Target, an anti-anti-sigma factor from Lentzea (possibly one domain of it): MSRQSDGGVSVLTARAVDHDGIAVVVVSGEIDRITENSPLDEAFFAVRQSPAGLVIDLDGVTFFGSAGINMLVAVRREAASAGVPFAVVAETRLVLRPLEVSGVDALLSVHPALPDALAALRSAQPSPR

Starting binder, an antibody Fv: VH: QVQLVQSGAEVKKPGASVKVSCKASGYDFVSYSINWMRQAPGQGLEWMGWIKPLLGSITYADKFQGRVTFTLDTSISTAYMELSRLRSDDTAVYYCARDGPANTPASYYWGQGTLVTVSS VL: DVVMTQSPLSLPVTLGQPASISCRSSQSLLNDFGFNMLHWYLQKPGQSPQLLIYLASNRASGVPDRFSGSGSGTDFTLKISRVEAEDVGVYYCMQNLQGLITFGQGTKLEIK

This is the structural model for those sequences.
């Protein structure tokens, strides 16, 4: 289901999947003050498992404003506190523009696709090349 | 390793234009913004603006609005800064810079600088 | 718009002694998300600037722990607990609140 049936309010889904030790939280739907806790809780739970990195994938997001920005900032703080490298996947103007206008894009590692984000997190590891 | 390599020094006459290149390597070029700064001899740092490749967004510092143009060639991971109607007080070292890793929101990787001399 | 004022502009220091540089902004640099968008740079003679401190108090990778940053809002301080010869250069504070960048005038640190 790509949309919710809650009185005409869009449903948000957020789930974590493992990608070779990197936790990827895939988010779909509208992020607002009602729904923002779902991706936040998934990301916090993932960080507490001590992953090699964390990605929040916003490619499926259809609404993104101050609630989404606040969620990303909170996840950034939690990941930094836990020493977990953090990246964001976003390609649409709908997500990128609010990040740019707020200046929050400067605080984040934002990539157009999941492979780019994963490569960036792997390059941040002290792994041999 | 992340590297930003700039084009070589230039000597220009007043009224001319200069185009400085900044070739990036070691990272996904479109994922990070490029800032341009300059520094006149014996003077402080001055920000000229930034370009953000993902949306193609550009901001010029007010002082340079109307004289500076930022462009990209993503196929060769290169950013360009062009400054027109040059004056003697445009003599400076020009820098490109990229922000650091995800949690370092400030210019961290700097080009080596390009000296532009404007003289009669 | 945002004006950054450093003091002192010239800072002669005896080797091994502490140093302190002040940066004041014309408006608060604390953004809506709780980050002080204030950063410190060192430009050693003949070199490109290098980032020392970001977000007021975080040392950049490879920066010695004798460098520390503090402050919030409009008043910020960079401290060097024990100045070494390699610390000679010009120190700049920089703000990037709201996507616009302003540098302070610079503080030239010299060994007496």
């Amino acid at each position: 289901m790509s949309r919710q049936s809650d009185g005409g309010v869009s449903v948000l889904t957020a789930r974590a999947v493992d990608h070779d030790g990197i936790a990827v939280v895939v988010v779909s739907g509208e992020i607002d003050r009602i729904t923002e806790n779902s991706p936040l809780d998934e990301a916090f739970f993932a960080v507490r498992q001590s992953p090699a990195g964390l990605v929040i994938d916003l490619d499926g997001v259809t609404f993104f404003g101050s609630a989404g920005i606040n969620m990303l900032v909170a996840v950034r703080r939690e990941a930094a506190s836990a020493g977990v490298p953090f990246a964001v996947v976003a390609e649409t103007r709908l997500v990128l523009r609010p990040l740019e206008v707020s200046g929050v894009d400067a605080l984040l590692s934002v990539h157009p696709a999941l492979p780019d984000a994963l490569a960036a997190l792997r390059s941040a590891q002290p792994s041999p090349r | 390793q992340v590297q930003l390599v700039q084009s070589g020094a230039e000597v220009k006459k007043p009224g001319a234009s200069v185009k400085v290149s900044c070739k990036a390597s070691g990272y996904d070029f479109v994922s990070y913004s490029i800032n341009w700064m300059r520094q006149a001899p014996g003077q402080g740092l001055e920000w000229m603006g930034w370009i953000k490749p993902l949306l193609g967004s550009i901001t010029y510092a007010d002082k340079f609005q109307g004289r500076v143009t930022f462009t990209l060639d993503t196929s060769i991971s290169t950013a360009y800064m062009e400054l027109s109607r040059l004056r003697s007080d445009d003599t400076a070292v020009y820098y490109c810079a990229r922000d650091g890793p995800a949690n370092t929101p400030a210019s961290y990787y700097w080009g080596q600088g390009t000296l532009v001399t404007v003289s009669s | 718009d945002v004006v950054m004022t450093q003091s002192p502009l010239s800072l002669p220091v005896t080797l091994g002694q502490p140093a302190s540089i002040s940066c004041r902004s014309s408006q608060s640099l604390l953004n809506d998300f709780g980050f002080n968008m204030l950063h410190w740079y060192l430009q050693k003679p003949g070199q490109s600037p290098q980032l020392l401190i970001y977000l007021a108090s975080n040392r950049a990778s490879g920066v010695p722990d004798r460098f520390s940053g503090s402050g919030s809002g409009t008043d910020f301080t960079l401290k060097i607990s024990r100045v070494e010869a390699e610390d000679v250069g010009v120190y700049y504070c920089m703000q990037n609140l709201q996507g616009l960048i302003t540098f302070g005038q610079g503080t030239k640190l010299e060994i007496k």

The site spans helices, strands and loops. It includes hydrophobic residues such as Val73, Leu96 and Leu107, charged ones such as Arg76, Glu100 and Asp105, and the target's C-terminal tail.

Binder residues are marked HC (heavy chain) or LC (light chain), and unmarked residues belong to the target. Numbering runs sequentially along each chain. All structures and outcomes here are computed predictions, not measurements. Each step changes the best design so far, called the reference.

## Step 1: HC Leu55Phe

Problem: HC Leu55 rests against Arg93, Leu96 and Arg97. Is HC Leu55Phe beneficial, detrimental or neutral?

Solution: Strongly detrimental, by prediction, so the starting design remains the reference. The variant cannot be placed reliably on the target. The ring may be hard to accommodate in this design, but no contacts are available to confirm that.

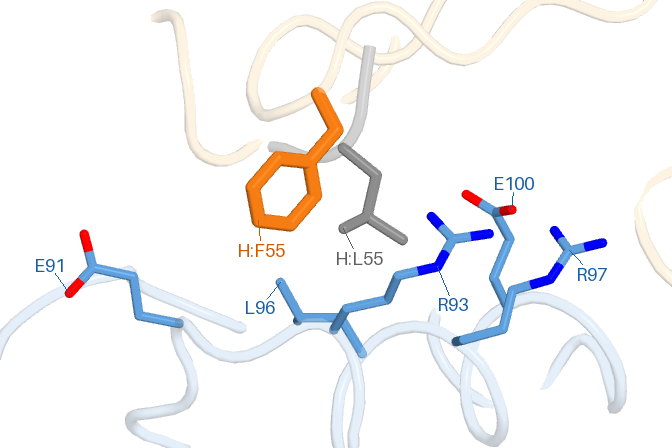
HC Leu55Phe overlaid on the reference pose, with the old side chain gray, the new one orange, and target residues including Arg93, Leu96 and Arg97 blue. These views use one predicted model apiece and draw its polar contacts as dashes; the text counts only contacts that most of the models share.

## Step 2: HC Ser57His and HC Pro105Tyr

Problem: HC Ser57 hydrogen-bonds to Glu100, and HC Pro105 lies against Leu107. After HC Ser57His and HC Pro105Tyr, how well does the antibody bind?

Solution: Much less well, the prediction says, and both changes are dropped. No dependable pose emerges. Either larger side chain could crowd the interface, and their effects cannot be separated.

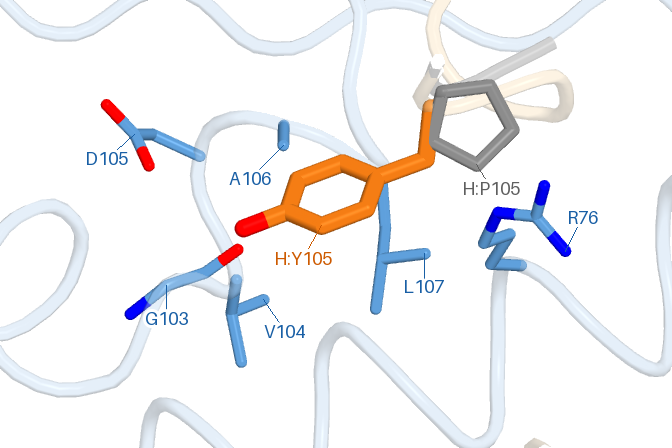
HC Pro105Tyr overlaid on the reference pose, near Asp105, Ala106 and Leu107.

## Step 3: HC Ala102Tyr

Problem: HC Ala102 only grazes Phe86 and Ser109. Does HC Ala102Tyr tend to improve or spoil binding?

Solution: It improves predicted binding and becomes the reference. The tyrosine meets Pro85 and Ala124, probably covering surface that a methyl group cannot reach.

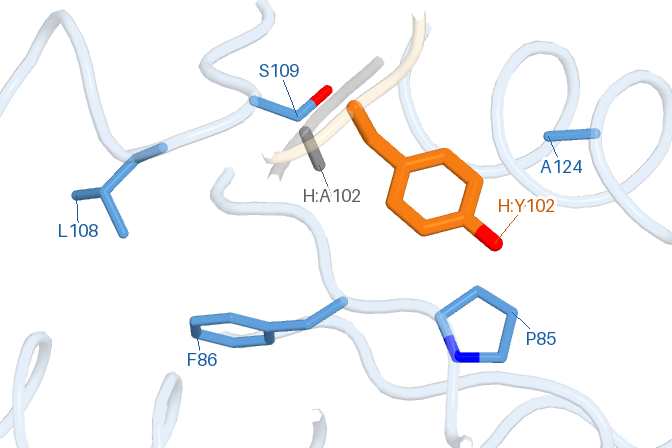
HC Ala102Tyr with Pro85, Phe86, Ser109 and Ala124.

## Step 4: HC Lys52Arg

Problem: HC Lys52 forms a salt bridge with Asp105. Does HC Lys52Arg gain or lose affinity compared with the reference?

Solution: It loses a great deal of predicted affinity and is set aside. Its binding geometry is uncertain. Arginine keeps the positive charge, so the trouble may be its longer reach and broad, flat tip.

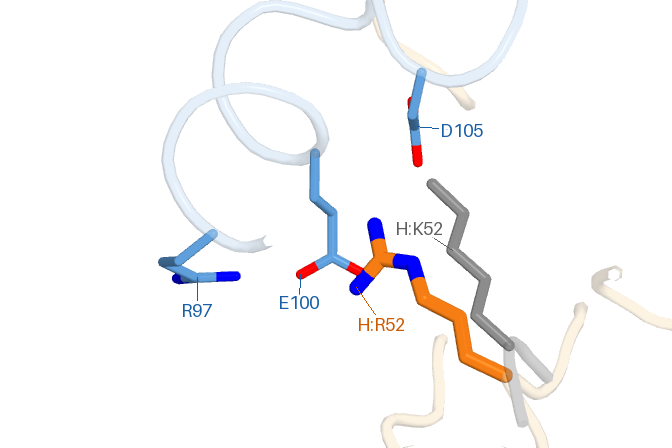
HC Lys52Arg overlaid on the reference pose, near Arg97, Glu100 and Asp105.

## Step 5: LC Met37Asp

Problem: LC Met37 touches Leu107. Which label fits LC Met37Asp: beneficial, detrimental or neutral?

Solution: Detrimental, by a wide computed margin, so the reference stands. There is no trustworthy complex to inspect, but burying a carboxylate beside a leucine would likely strip away its water without supplying a polar partner.

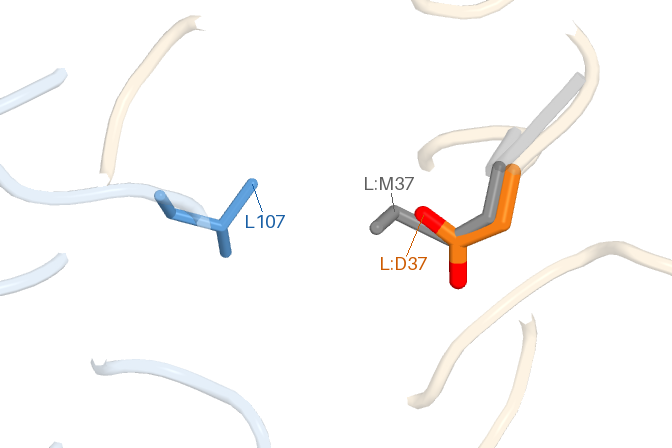
LC Met37Asp overlaid on the reference pose, beside Leu107.

## Step 6: HC Leu55Glu and LC Phe33Leu

Problem: HC Leu55 contacts Arg93 and Leu96. LC Phe33 sits against Ile69, Val73 and Val104, with a backbone hydrogen bond to Arg77. How does binding fare after HC Leu55Glu and LC Phe33Leu?

Solution: It is expected to be far weaker, and neither change is kept. The antibody finds no convincing placement. One change puts a charge near Leu96 and the other removes a ring from a hydrophobic patch, so either or both could be responsible.

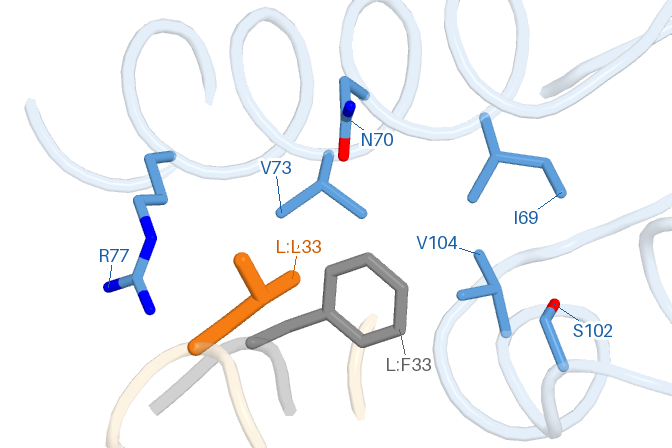
LC Phe33Leu overlaid on the reference pose, near Ile69, Val73, Arg77 and Val104.

## Step 7: LC Phe35Gln

Problem: LC Phe35 lies against Arg76, Arg77 and Leu107. Is LC Phe35Gln likely to improve binding or spoil it?

Solution: It spoils predicted binding badly, leaving the reference in place. The new contacts are uncertain. A flexible, polar amide is plausibly a poor substitute for a flat ring lying along the arginines and leucine.

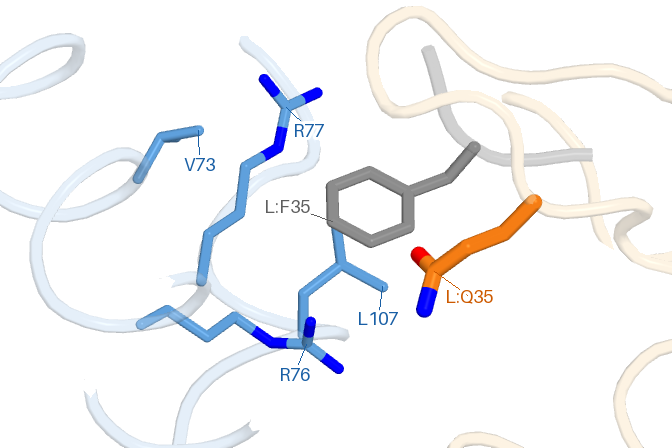
LC Phe35Gln with Val73, Arg76, Arg77 and Leu107.

## Step 8: HC Leu55Phe and HC Tyr102Trp

Problem: HC Leu55 touches Arg93 and Leu96, while HC Tyr102 touches Pro85 and Ala124. Does combining HC Leu55Phe with HC Tyr102Trp gain or lose affinity?

Solution: It gains predicted affinity, and both changes enter the reference. HC Phe55 contacts Leu96, Glu100 and Asp105, HC Trp102 meets Pro85 and Pro128, and HC Leu54 picks up Val110 and His111.

HC Leu55Phe fares very poorly alone in step 1, so its effect may depend on the surrounding design, or the tryptophan may outweigh its cost. Neither change can take the credit alone.

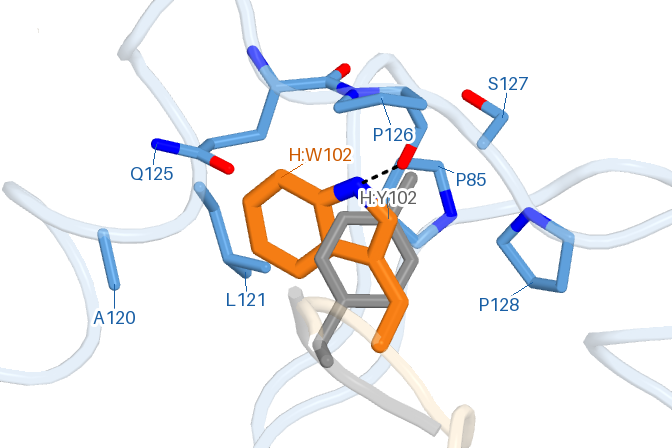
HC Tyr102Trp with Pro85, Ala120, Leu121 and Gln125 through Pro128.

## Step 9: LC Phe33Tyr

Problem: LC Phe33 nestles among Ile69, Val73, Ser102 and Val104, with its backbone bonded to Arg77. Would you call LC Phe33Tyr beneficial, detrimental or neutral?

Solution: The prediction is severely detrimental, and the phenylalanine stays. The antibody shifts, the tyrosine holds no consistent contact, and HC Lys52 loses a salt bridge that it makes to Glu100 in the reference. This largely hydrophobic patch may have no room for a hydroxyl.

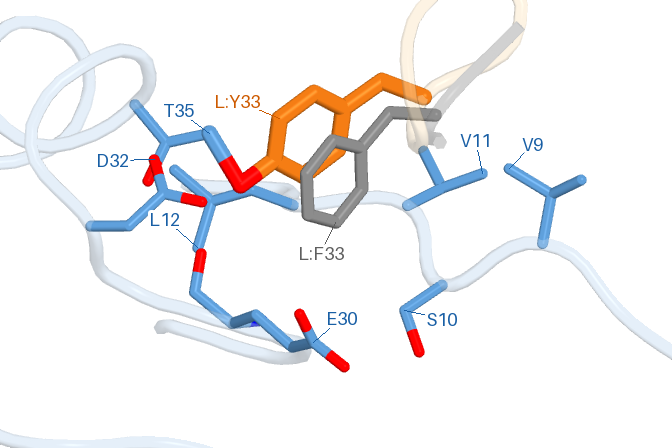
LC Phe33Tyr with the reference binder overlaid on the variant's pose, near Val9, Val11, Leu12 and Glu30.

## Step 10: LC Leu55Trp and LC Ser61Met

Problem: LC Leu55 just brushes Arg76, and LC Ser61 rests on Pro126. How well does the antibody bind with LC Leu55Trp and LC Ser61Met?

Solution: Less well, as modelled, so the pair is discarded. The tryptophan reaches Arg76 and Leu107, but the methionine finds no stable partner. LC Phe33 trades Ser102 for Leu107, HC Pro105 leaves Leu107, and HC Lys52 loses Glu100. Added bulk may disturb neighboring contacts, though neither change is tested alone.

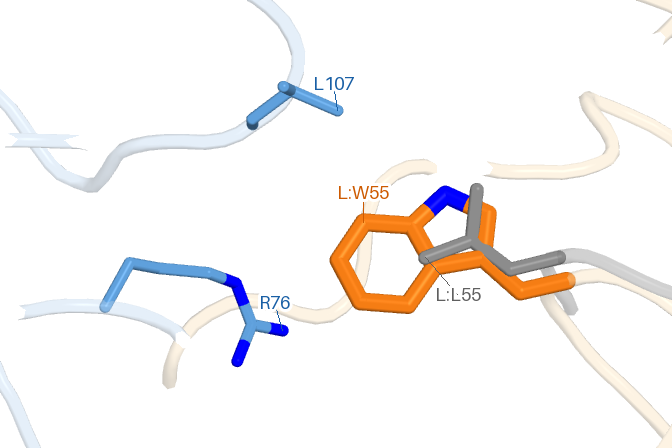
LC Leu55Trp with Arg76 and Leu107.

## Step 11: HC Trp102His

Problem: HC Trp102 leans on Pro85 and Pro128. Does HC Trp102His help or harm binding?

Solution: It harms predicted binding, so the tryptophan is retained. Histidine touches Pro85 and Ala124 but misses Pro128, and the bridge from HC Lys52 to Glu100 disappears. Aromatic faces pair well with proline rings, and the smaller ring probably cannot span both.

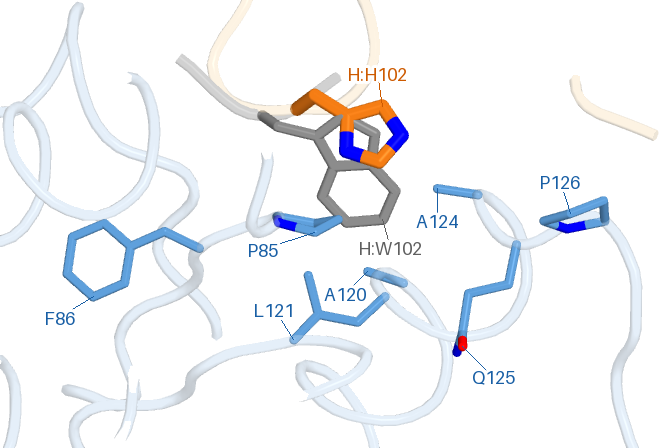
HC Trp102His with Pro85, Ala120, Leu121 and Ala124.

## Step 12: HC Phe55Ser

Problem: HC Phe55 contacts Leu96, Glu100 and Asp105. Is affinity gained or lost with HC Phe55Ser?

Solution: Computed affinity falls, and the reference holds. Serine hydrogen-bonds to Glu100, but HC Lys52 loses its bridge to that residue and HC Leu54 loses His111. The new bond apparently does not repay the lost packing and charge pairing.

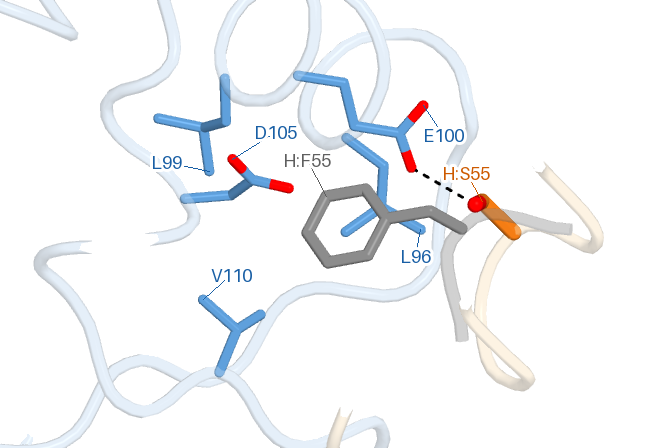
HC Phe55Ser with Leu96, Glu100 and Asp105.

## Step 13: LC Phe35Asp

Problem: LC Phe35 now touches Val73, Arg76, Arg77 and Leu107. Is LC Phe35Asp beneficial, detrimental or neutral?

Solution: Heavily detrimental in the prediction, and it is not adopted. The aspartate does form a salt bridge with Arg76, but the antibody moves. HC Lys52 loses Glu100, HC Asn103 loses its backbone bond to Arg76, and LC Phe33 loses Ser102. Together with step 7, this suggests that broad nonpolar contact matters more here than matching the arginines' charge.

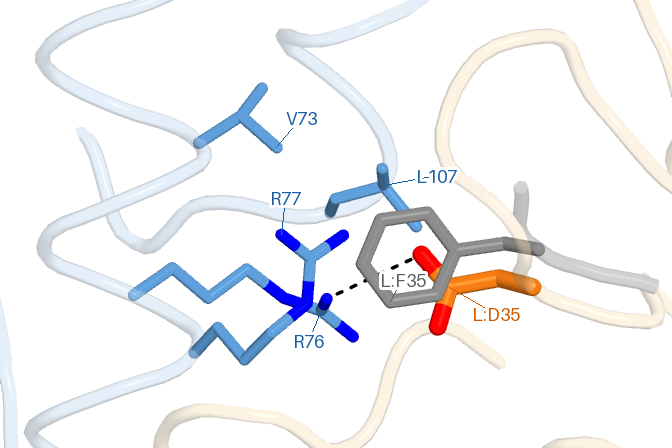
LC Phe35Asp with Val73, Arg76, Arg77 and Leu107.

## Step 14: HC Lys52Asn

Problem: HC Lys52 pairs with both Glu100 and Asp105. After HC Lys52Asn, how well does the antibody bind?

Solution: Far less well, by prediction, so the lysine remains. No clear binding arrangement emerges. Short, neutral asparagine presumably cannot replace a positive charge held between two carboxylates.

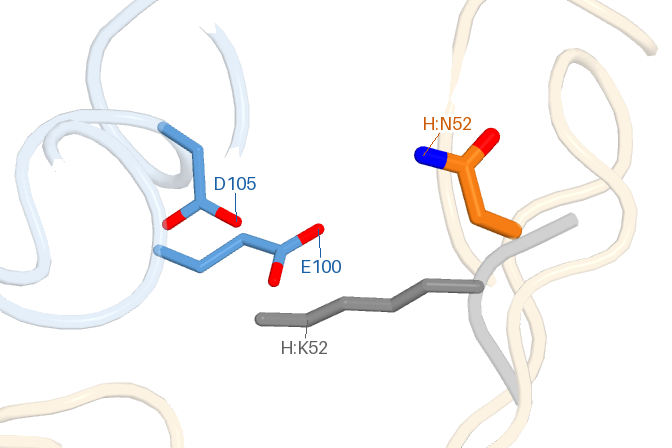
HC Lys52Asn with Glu100 and Asp105.

## Step 15: HC Asn103Arg

Problem: HC Asn103 touches Pro128 and makes a backbone hydrogen bond to Arg76. Does HC Asn103Arg tend to improve or spoil binding?

Solution: It is predicted to spoil it severely and is left behind. The pose is too uncertain to show why, though a long, positive side chain could crowd the loop or repel Arg76.

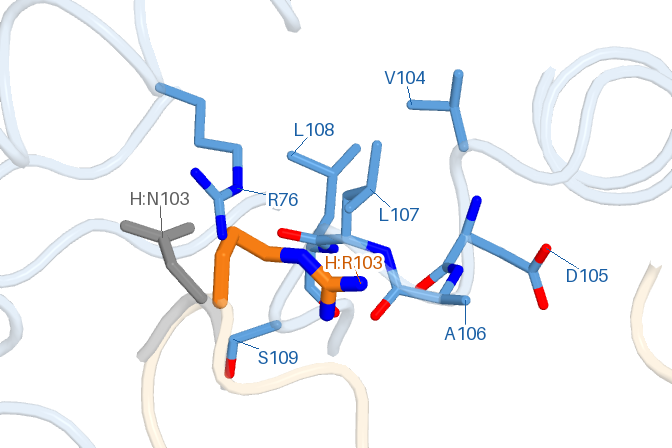
HC Asn103Arg overlaid on the reference pose, near Arg76 and Val104 through Ser109.

## Step 16: HC Asn103Gly

Problem: HC Asn103 still contacts Pro128 and bonds to Arg76 through its backbone. Does HC Asn103Gly gain or lose affinity?

Solution: It gains predicted affinity and becomes the reference. Glycine keeps the backbone bond, and LC Leu55 now touches Leu107. That bond needs no side chain, and removing one may let the loop settle more comfortably.

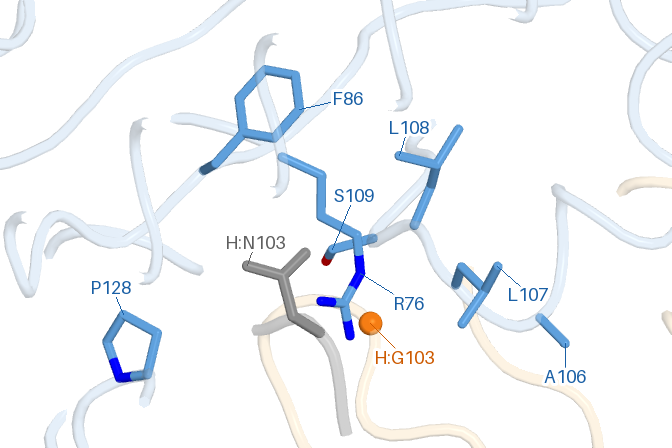
HC Asn103Gly with Arg76, Phe86, Leu107 and Pro128.

## The resulting design

The best design in the series comes from step 16: VH: QVQLVQSGAEVKKPGASVKVSCKASGYDFVSYSINWMRQAPGQGLEWMGWIKPLFGSITYADKFQGRVTFTLDTSISTAYMELSRLRSDDTAVYYCARDGPWGTPASYYWGQGTLVTVSS VL: DVVMTQSPLSLPVTLGQPASISCRSSQSLLNDFGFNMLHWYLQKPGQSPQLLIYLASNRASGVPDRFSGSGSGTDFTLKISRVEAEDVGVYYCMQNLQGLITFGQGTKLEIK

It carries HC Leu55Phe, HC Ala102Trp and HC Asn103Gly, and is predicted to bind far better than the start, with a confidently modelled interface. HC Trp102 now contacts Pro85, Ala120, Leu121, Ser127 and Pro128, and hydrogen-bonds to the backbone of Pro126.

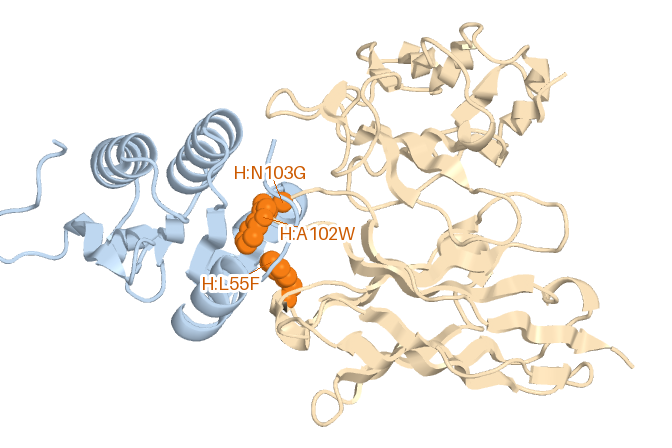
The whole final complex, with the target pale blue, the binder pale orange and the side chains that differ from the start as orange spheres.

## What this target wants

The predictions favor phenylalanines at LC 33 and LC 35, covering the surface around Val73, Val104 and Leu107. They also favor lysine at HC 52, paired with Glu100 and Asp105. Charge alone seems insufficient there, since arginine fares very poorly.

HC 102 prefers a large aromatic side chain that reaches Pro85 and the tail, while HC 103 does best with glycine, bonding to Arg76 through its backbone. At HC 55, phenylalanine beats serine when HC Trp102 is present, but falls far behind leucine in the starting design, so it is best carried over together with the tryptophan.

The predictions argue against polar or acidic replacements near Leu107 at LC 35 and LC 37, an added hydroxyl at LC 33, and arginine at HC 103. Above all, they discourage giving up a well-packed ring for a lone hydrogen bond or salt bridge.